A binder for this site on DNA-directed RNA polymerase subunit beta from Alphaproteobacteria faces two kinds of chemistry. One part of the surface is a largely nonpolar helix preceded by a proline-rich loop, while the other mixes acidic side chains with histidine and leucine. The binder, a 76-residue minibinder, lays two helices across them.

Target sequence, possibly a single domain: MPQQPTPSATARDTIAALARPPRVEALGPIGGRFIHALRLIALHERVGRDPVPELAVRLGGVEIAAKALILAHAISANWPENIHVSRFCCRLMSHDEATIGAFVDAAARGDRLGFEDAVAGLIRPDRAPRLWENALALAAAELRAV

Starting binder: MTELEAIVAELRLALDEFIRKILREAAANGGETEHRTMTKIRAAKKAFETAVREHARSYRRANGEPPSPEDEALVQ

In silico complex, binder last:
Amino acid sequence: MPQQPTPSATARDTIAALARPPRVEALGPIGGRFIHALRLIALHERVGRDPVPELAVRLGGVEIAAKALILAHAISANWPENIHVSRFCCRLMSHDEATIGAFVDAAARGDRLGFEDAVAGLIRPDRAPRLWENALALAAAELRAV
Amino acid sequence: MTELEAIVAELRLALDEFIRKILREAAANGGETEHRTMTKIRAAKKAFETAVREHARSYRRANGEPPSPEDEALVQ
């Protein structure tokens, strides 16, 4: 029986490791805080509670919390399906969370091309400018509080 | 075949195997959504590109050569 060539264990491990979403701590501070905010919003909304008071404590102000909630809802409204949100304390990220963290960090850097790359194929192109503006608004609020 | 080309061939076999596993898992899970499946495949393709670029850079450094734009053909 002819054998199909198989990759080395090293090559397999390389692809698998690089294909995993990064850990939350690999994000920049604004992206990382937003992933935790997103998880907190999901927790509160699952039980019908208002996430804003806890977000304000965690993010350092009501303005930042409001921007985070606006952004989370804008992402949810434009995502092709329900966002796969991990447990709050999980150091790993879903692919959805990794994409979101990446484009929030891109907004924090003012990197429009990085944002476009992250959302390519996920967000309708006519919806991307508004989503970008919401991400910028969060980043600006966070930078003003520093 | 150069050492770099041999490594890239190994990585391509690994990528193809990884993508087949993603597709098999999606079918087994009652047809995991097309979007999530494509996201995993895109991540695997980016992993391949990253690995190839890293190996190309290391290969050129080890041989005392500058980065070569022709190495980008290897990620395709």
């Amino acid at each position: 029986m002819p054998q199909q060539p198989t990759p080395s264990a090293t090559a397999r491990d390389t692809i698998a490791a690089l294909a995993r979403p990064p850990r939350v701590e690999a994000l920049g501070p604004i992206g990382g805080r937003f992933i935790h905010a997103l998880r907190l919003i999901a927790l509160h909304e699952r039980v019908g509670r208002d996430p804003v008071p806890e977000l304000a404590v965690r993010l350092g102000g009501v303005e930042i919390a409001a921007k985070a909630l606006i952004l989370a809802h804008a992402i949810s409204a434009n995502w092709p399906e329900n966002i796969h949100v991990s447990r709050f304390c999980c150091r790993l990220m879903s692919h959805d969370e990794a994409t979101i963290g990446a484009f929030v960090d891109a907004a924090a850097r003012g990197d429009r091309l990085g944002f476009e790359d992250a959302v390519a194929g996920l967000i309708r192109p006519d919806r991307a400018p508004r989503l970008w503006e919401n991400a910028l608004a969060l980043a600006a609020a966070e930078l003003r509080a520093v | 075949m150069t050492e770099l080309e041999a490594i890239v061939a190994e990585l391509r076999l690994a990528l193809d195997e990884f993508i087949r596993k993603i597709l098999r898992e999606a079918a087994a899970n009652g047809g995991e959504t097309e979007h999530r499946t494509m996201t995993k495949i895109r991540a695997a393709k980016k992993a391949f590109e990253t690995a190839v670029r890293e190996h190309a850079r290391s290969y050129r450094r080890a041989n005392g050569e500058p980065p070569s734009p022709e190495d980008e053909a290897l990620v395709q």

Every structure and every verdict here comes from computation, and no affinity has been measured. Each candidate makes one change to the incumbent, the best design so far, and is judged against it.

## Candidate 1: F18E

The F18E variant is predicted to bind much less strongly. Phe18, on binder helix 1, rests against target Ile15, Ala16 and Ala19, whereas the glutamate variant cannot be placed reliably on the target. A carboxylate is presumably a poor cover for this nonpolar patch. The start remains the incumbent.

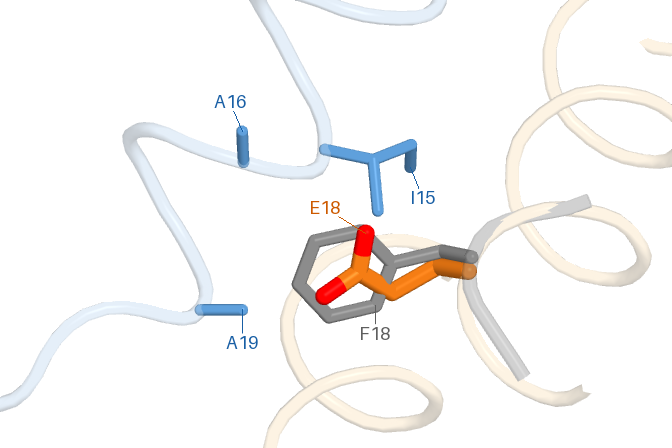
F18E, with the old side chain in gray, the new one in orange, and target Ile15, Ala16 and Ala19 in blue. Here and below, any dashes link polar atoms that lie close in one sampled model; the description keeps to bonds found in a majority of the models.

## Candidate 2: A14E

Think of A14E as a large predicted downgrade to binding. Ala14, on binder helix 1, fits against target Pro7 and Ala11. With glutamate, no dependable complex emerges, which suggests too little room for a longer, charged side chain. The change is dropped.

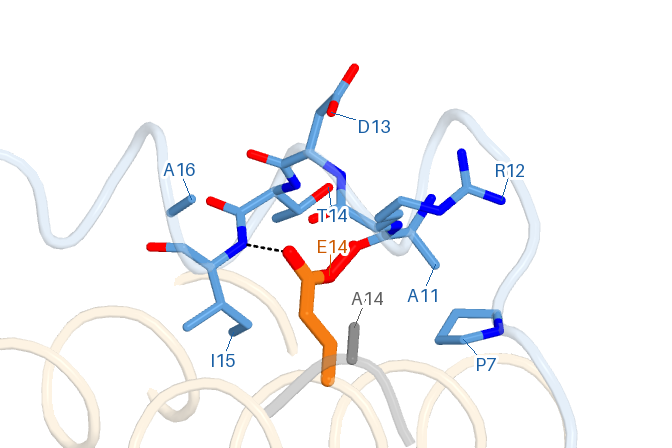
A14E beside target Pro7 and the stretch from Ala11 to Ala16.

## Candidate 3: R36Q

Bearing the R36Q substitution, the binder is predicted to bind the target far more strongly. Arg36, on binder helix 2, forms salt bridges with target Glu81 and Asp96 and a hydrogen bond to the Asn82 backbone. Gln36 only grazes Glu81, but new hydrogen bonds join binder His35 to target Asp96 and binder Lys46 to the backbone of target Asp117. Removing the long arginine may let the helix settle better, outweighing the lost salt bridges. R36Q becomes the incumbent.

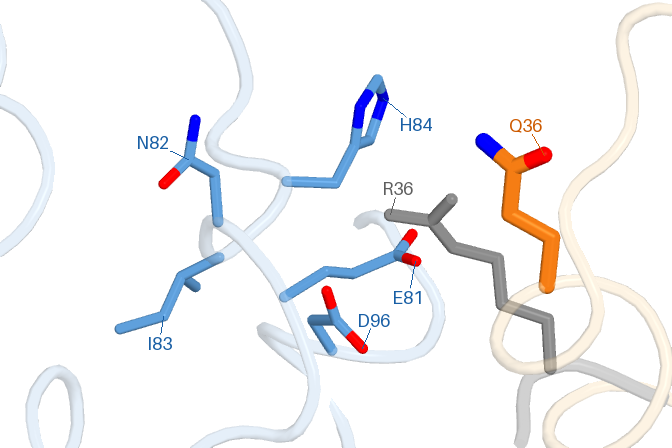
R36Q with target Glu81, Asn82, Ile83, His84 and Asp96.

## Candidate 4: E17W

E17W renders the binder about as potent in modelled binding as before. Glu17, on binder helix 1, lies against target Pro7 and Arg12 and pairs with the arginine's charge. Tryptophan keeps the packing without the salt bridge. Binder Ala14 and Ala47 gain contact with target Arg12 and Ile15 respectively, while binder Phe18 loses target Ala19. Gains and losses appear to cancel, and Glu17 stays.

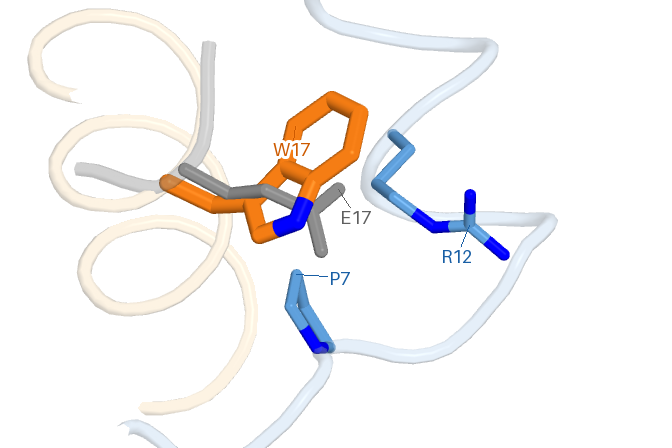
E17W beside target Pro7 and Arg12.

## Candidate 5: A47E

The computed outcome of A47E is a large loss of binding. Ala47, on binder helix 2, nestles against target Leu18 and Ala19, and the variant has no trustworthy bound arrangement. Forcing a charge into a snug nonpolar contact is the likely cost. Ala47 is kept.

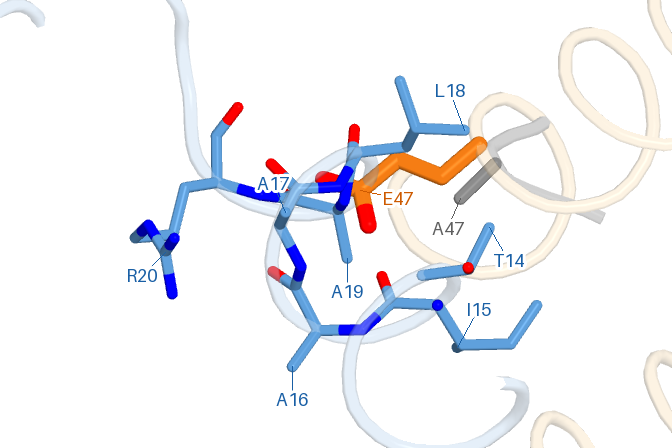
A47E laid onto the incumbent's pose, with target residues Thr14 through Arg20.

## Candidate 6: K46N

K46N, on helix 2 of the binder, is predicted to weaken binding sharply. Lys46 holds target Asp117 through both a salt bridge and a backbone hydrogen bond. The shorter, neutral asparagine makes no lasting contact, and a new hydrogen bond from binder Arg42 to the backbone of target Ala120 apparently cannot compensate. The incumbent stands.

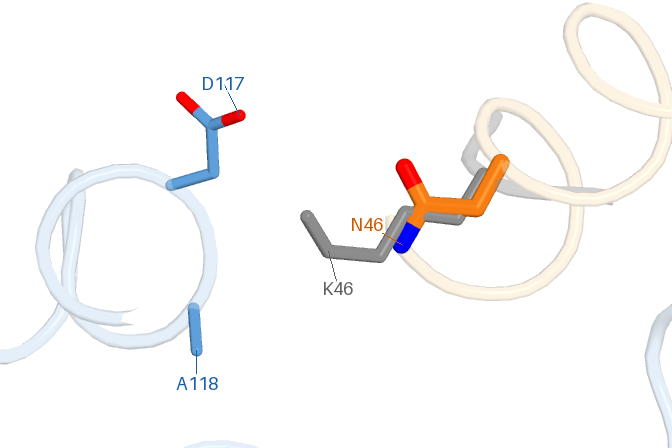
K46N with target Asp117 and Ala118.

## Candidate 7: T39H

The T39H variant is predicted to bind less strongly. Thr39, on binder helix 2, touches target His95. Histidine keeps that contact, reaches target Leu122 and hydrogen-bonds to Asp96, while binder Arg42 bonds to the target backbone at Asp117, Ala118 and Ala120. These added contacts do not explain the decline, though partly burying a polar ring may carry a cost. The change is not adopted.

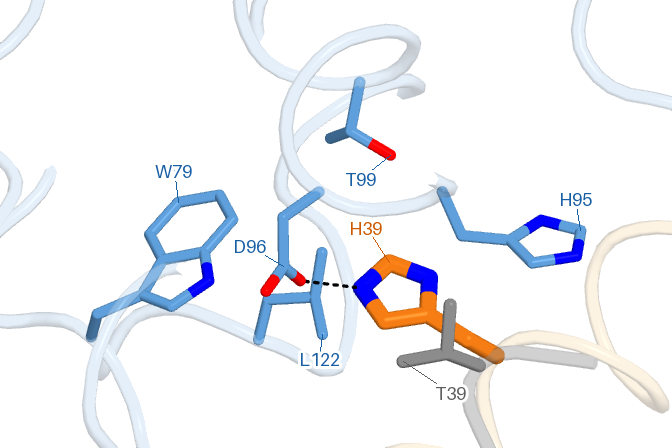
T39H among target Trp79, His95, Asp96, Thr99 and Leu122.

## Candidate 8: K40S

Think of K40S as a steep downgrade to computed binding. At this position on binder helix 2, lysine and serine alike only brush target His95, and binder Ala14 gains contact with target Ile15. The contacts leave the result unexplained; lost long-range attraction to the target's acidic residues is one possibility. Lys40 stays.

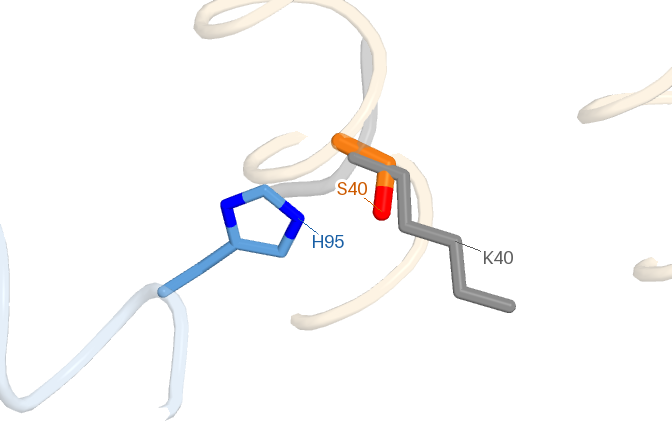
K40S near target His95.

## Candidate 9: L13F

Bearing L13F, the binder is expected to bind less strongly. Leu13, on binder helix 1, leans on target Pro5 and Pro7. Phenylalanine finds no stable contact, and binder Glu10 loses its hydrogen bond to the backbone of target Ser8. The rigid ring seems to fit this loop less well than leucine, which is retained.

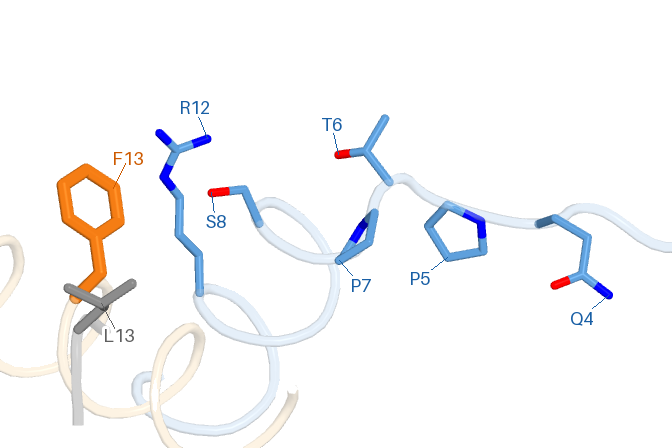
L13F with target Gln4 through Ser8, and Arg12.

## Candidate 10: F18V

F18V renders the binder less potent in predicted binding. Where binder Phe18 spans target Ile15, Ala16 and Ala19, valine reaches only Ile15. Binder Ala14, Ala43 and Ala47 pick up contacts with target Arg12, Ala19 and Ile15 respectively, but binder Leu11 loses target Thr14. Valine is probably too small to cover the patch, and the incumbent holds.

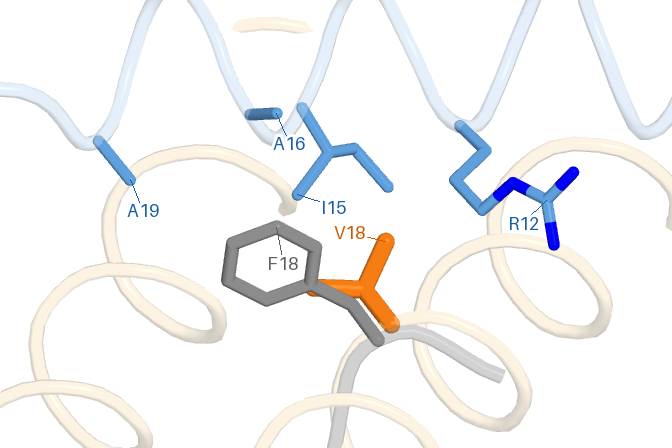
F18V with target Arg12, Ile15, Ala16 and Ala19.

## Candidate 11: K46S

The modelled outcome of K46S is a heavy loss of binding. Serine gives up the lysine's hold on target Asp117 with no persistent contact in return, and the bond from binder Glu10 to target Ser8 also disappears. Together with K46N, this suggests that polarity alone cannot replace lysine's reach and charge. Lys46 stays.

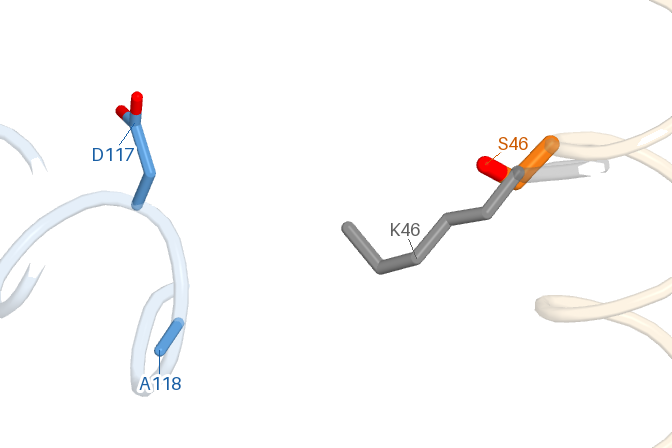
K46S beside target Asp117 and Ala118.

## Candidate 12: F18A

The truncation F18A in the binder is predicted to weaken binding greatly. Without the ring over target Ile15, Ala16 and Ala19, no convincing complex forms. Alanine offers even less nonpolar surface than valine, which plausibly accounts for its larger loss. The change is rejected.

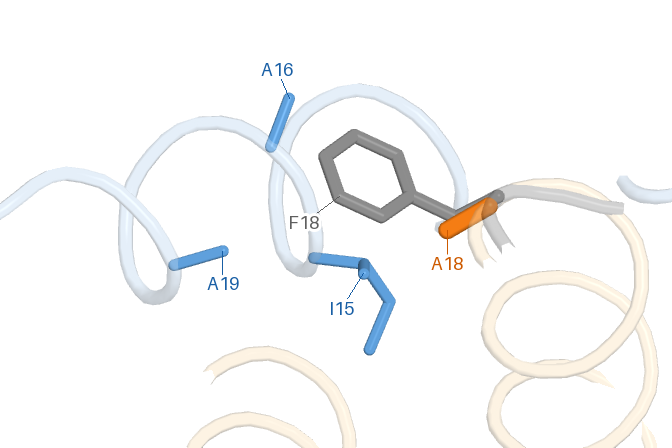
F18A laid onto the incumbent's pose, with target Ile15, Ala16 and Ala19.

## Candidate 13: A51Y

The A51Y variant is expected to bind far less strongly. Ala51, on binder helix 2, scarcely reaches target Thr14 and Leu18. Tyrosine presses on both, but binder Ala47 loses target Ala19 and binder Thr50 loses target Leu18. The bulky ring may prop the binder away from the target helix. Ala51 is kept.

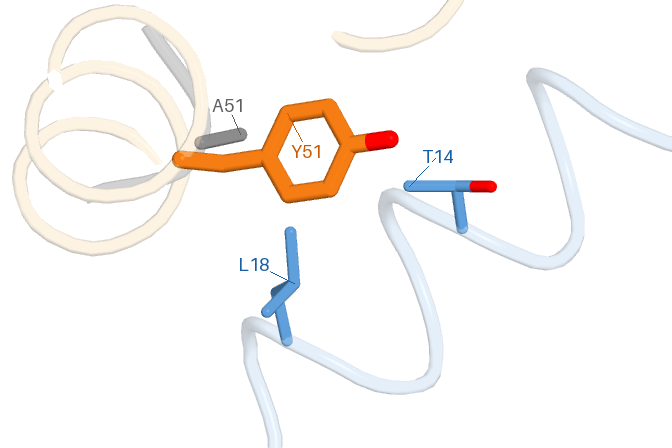
A51Y with target Thr14 and Leu18.

## Candidate 14: L13Y

Think of L13Y as a downgrade to predicted binding. Tyrosine preserves the leucine's contacts with target Pro5 and Pro7 and adds Gln4, so lost contacts are no explanation. With both aromatic replacements faring worse, the loop may prefer an aliphatic partner. Leu13 remains.

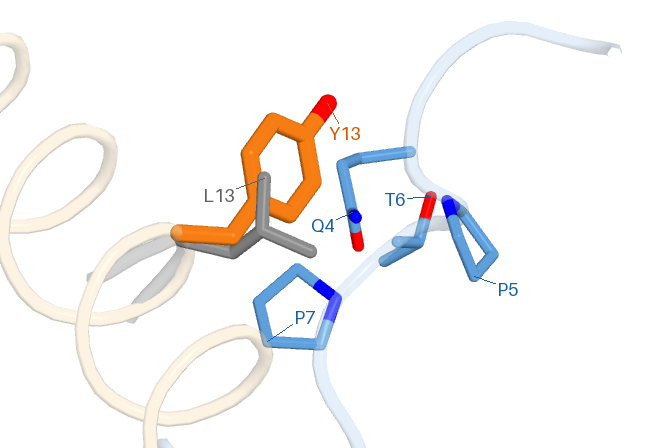
L13Y alongside target Gln4, Pro5, Thr6 and Pro7.

## Candidate 15: F18E

Bearing F18E, this time on top of R36Q, the binder is predicted to bind far less strongly. It adopts a different pose, in which Glu18 has no consistent partner and the ring's contacts with target Ile15, Ala16 and Ala19 are gone. R36Q evidently does not make that packing dispensable, and the incumbent is unchanged.

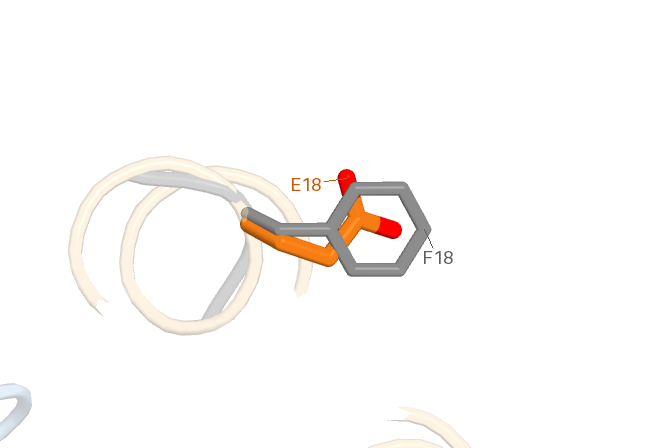
F18E with the old binder laid onto the new pose, where no target residue is close enough to draw.

## Candidate 16: T50K

T50K renders the binder neither clearly more nor less potent in computed binding. At this position on binder helix 2, both side chains lie against target Leu18, lysine presumably using its hydrocarbon stem. Thr50 stays.

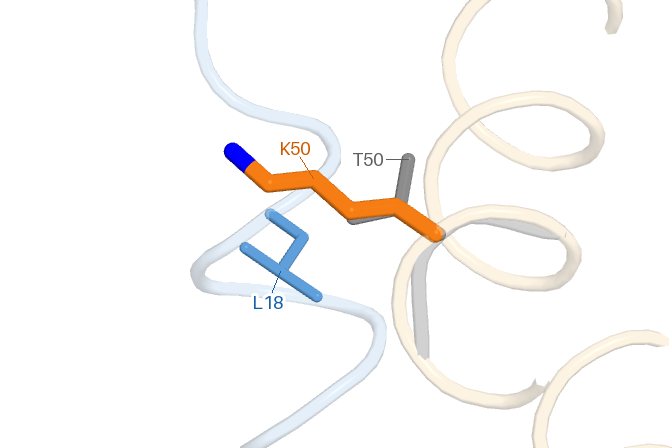
T50K beside target Leu18.

## Candidate 17: T39M

The predicted outcome of T39M is a gain in binding. Methionine keeps the threonine's contact with target His95 and extends to Leu122, while binder Arg42 hydrogen-bonds to the target backbone at Ala118 and Ala120. Histidine brings similar contacts yet fares worse, so the advantage likely lies in methionine's flexible, nonpolar chain. T39M is carried forward.

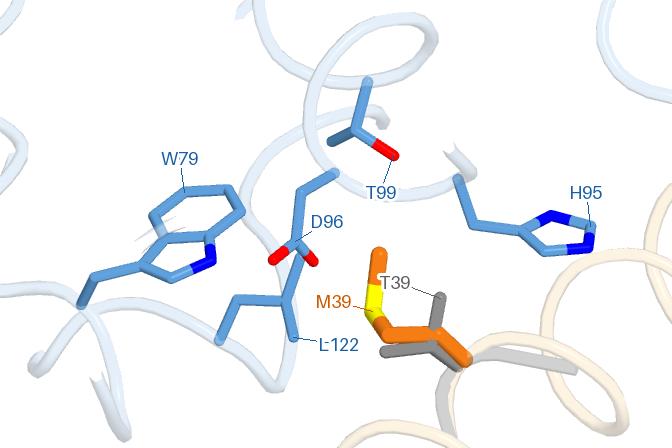
T39M among target Trp79, His95, Asp96, Thr99 and Leu122.

## What the predictions favor

The best design overall is R36Q/T39M. Its interface is modelled with confidence, and it is predicted to bind far better than the start.

Final binder: MTELEAIVAELRLALDEFIRKILREAAANGGETEHQTMMKIRAAKKAFETAVREHARSYRRANGEPPSPEDEALVQ

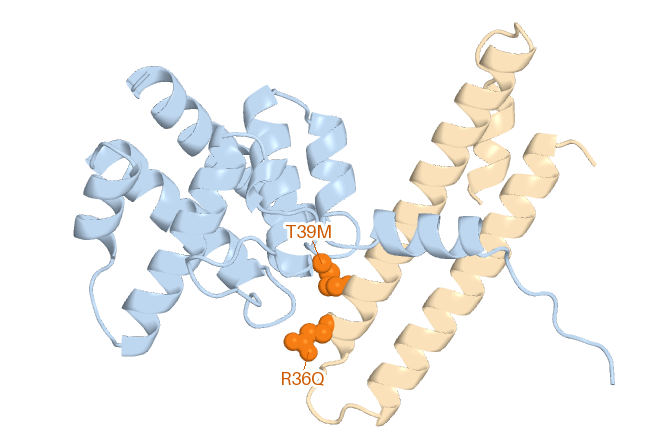
The whole R36Q/T39M complex, with the target in pale blue, the binder in pale orange and the changed side chains as orange spheres.

Against the target's nonpolar helix and proline-rich loop, the predictions favor a large hydrophobic ring at binder position 18, small residues at 14, 47 and 51, and leucine over an aromatic at 13. Binder Glu10, Leu11 and Phe48 also contact this region but are untested. Binder positions 17 and 50 tolerate tryptophan and lysine respectively.

Across the mixed, acidic region, they favor binder Lys46 reaching target Asp117, and methionine at binder position 39 against target His95 and Leu122. Glutamine is preferred to arginine at binder position 36, with binder His35 bonding to target Asp96, and binder Lys40 is worth keeping despite its slight contact.

The binder changes to avoid are glutamate at 14, 18 or 47, a smaller side chain at 18, a bulky ring at 51, histidine at 39, and short neutral replacements for Lys40 or Lys46.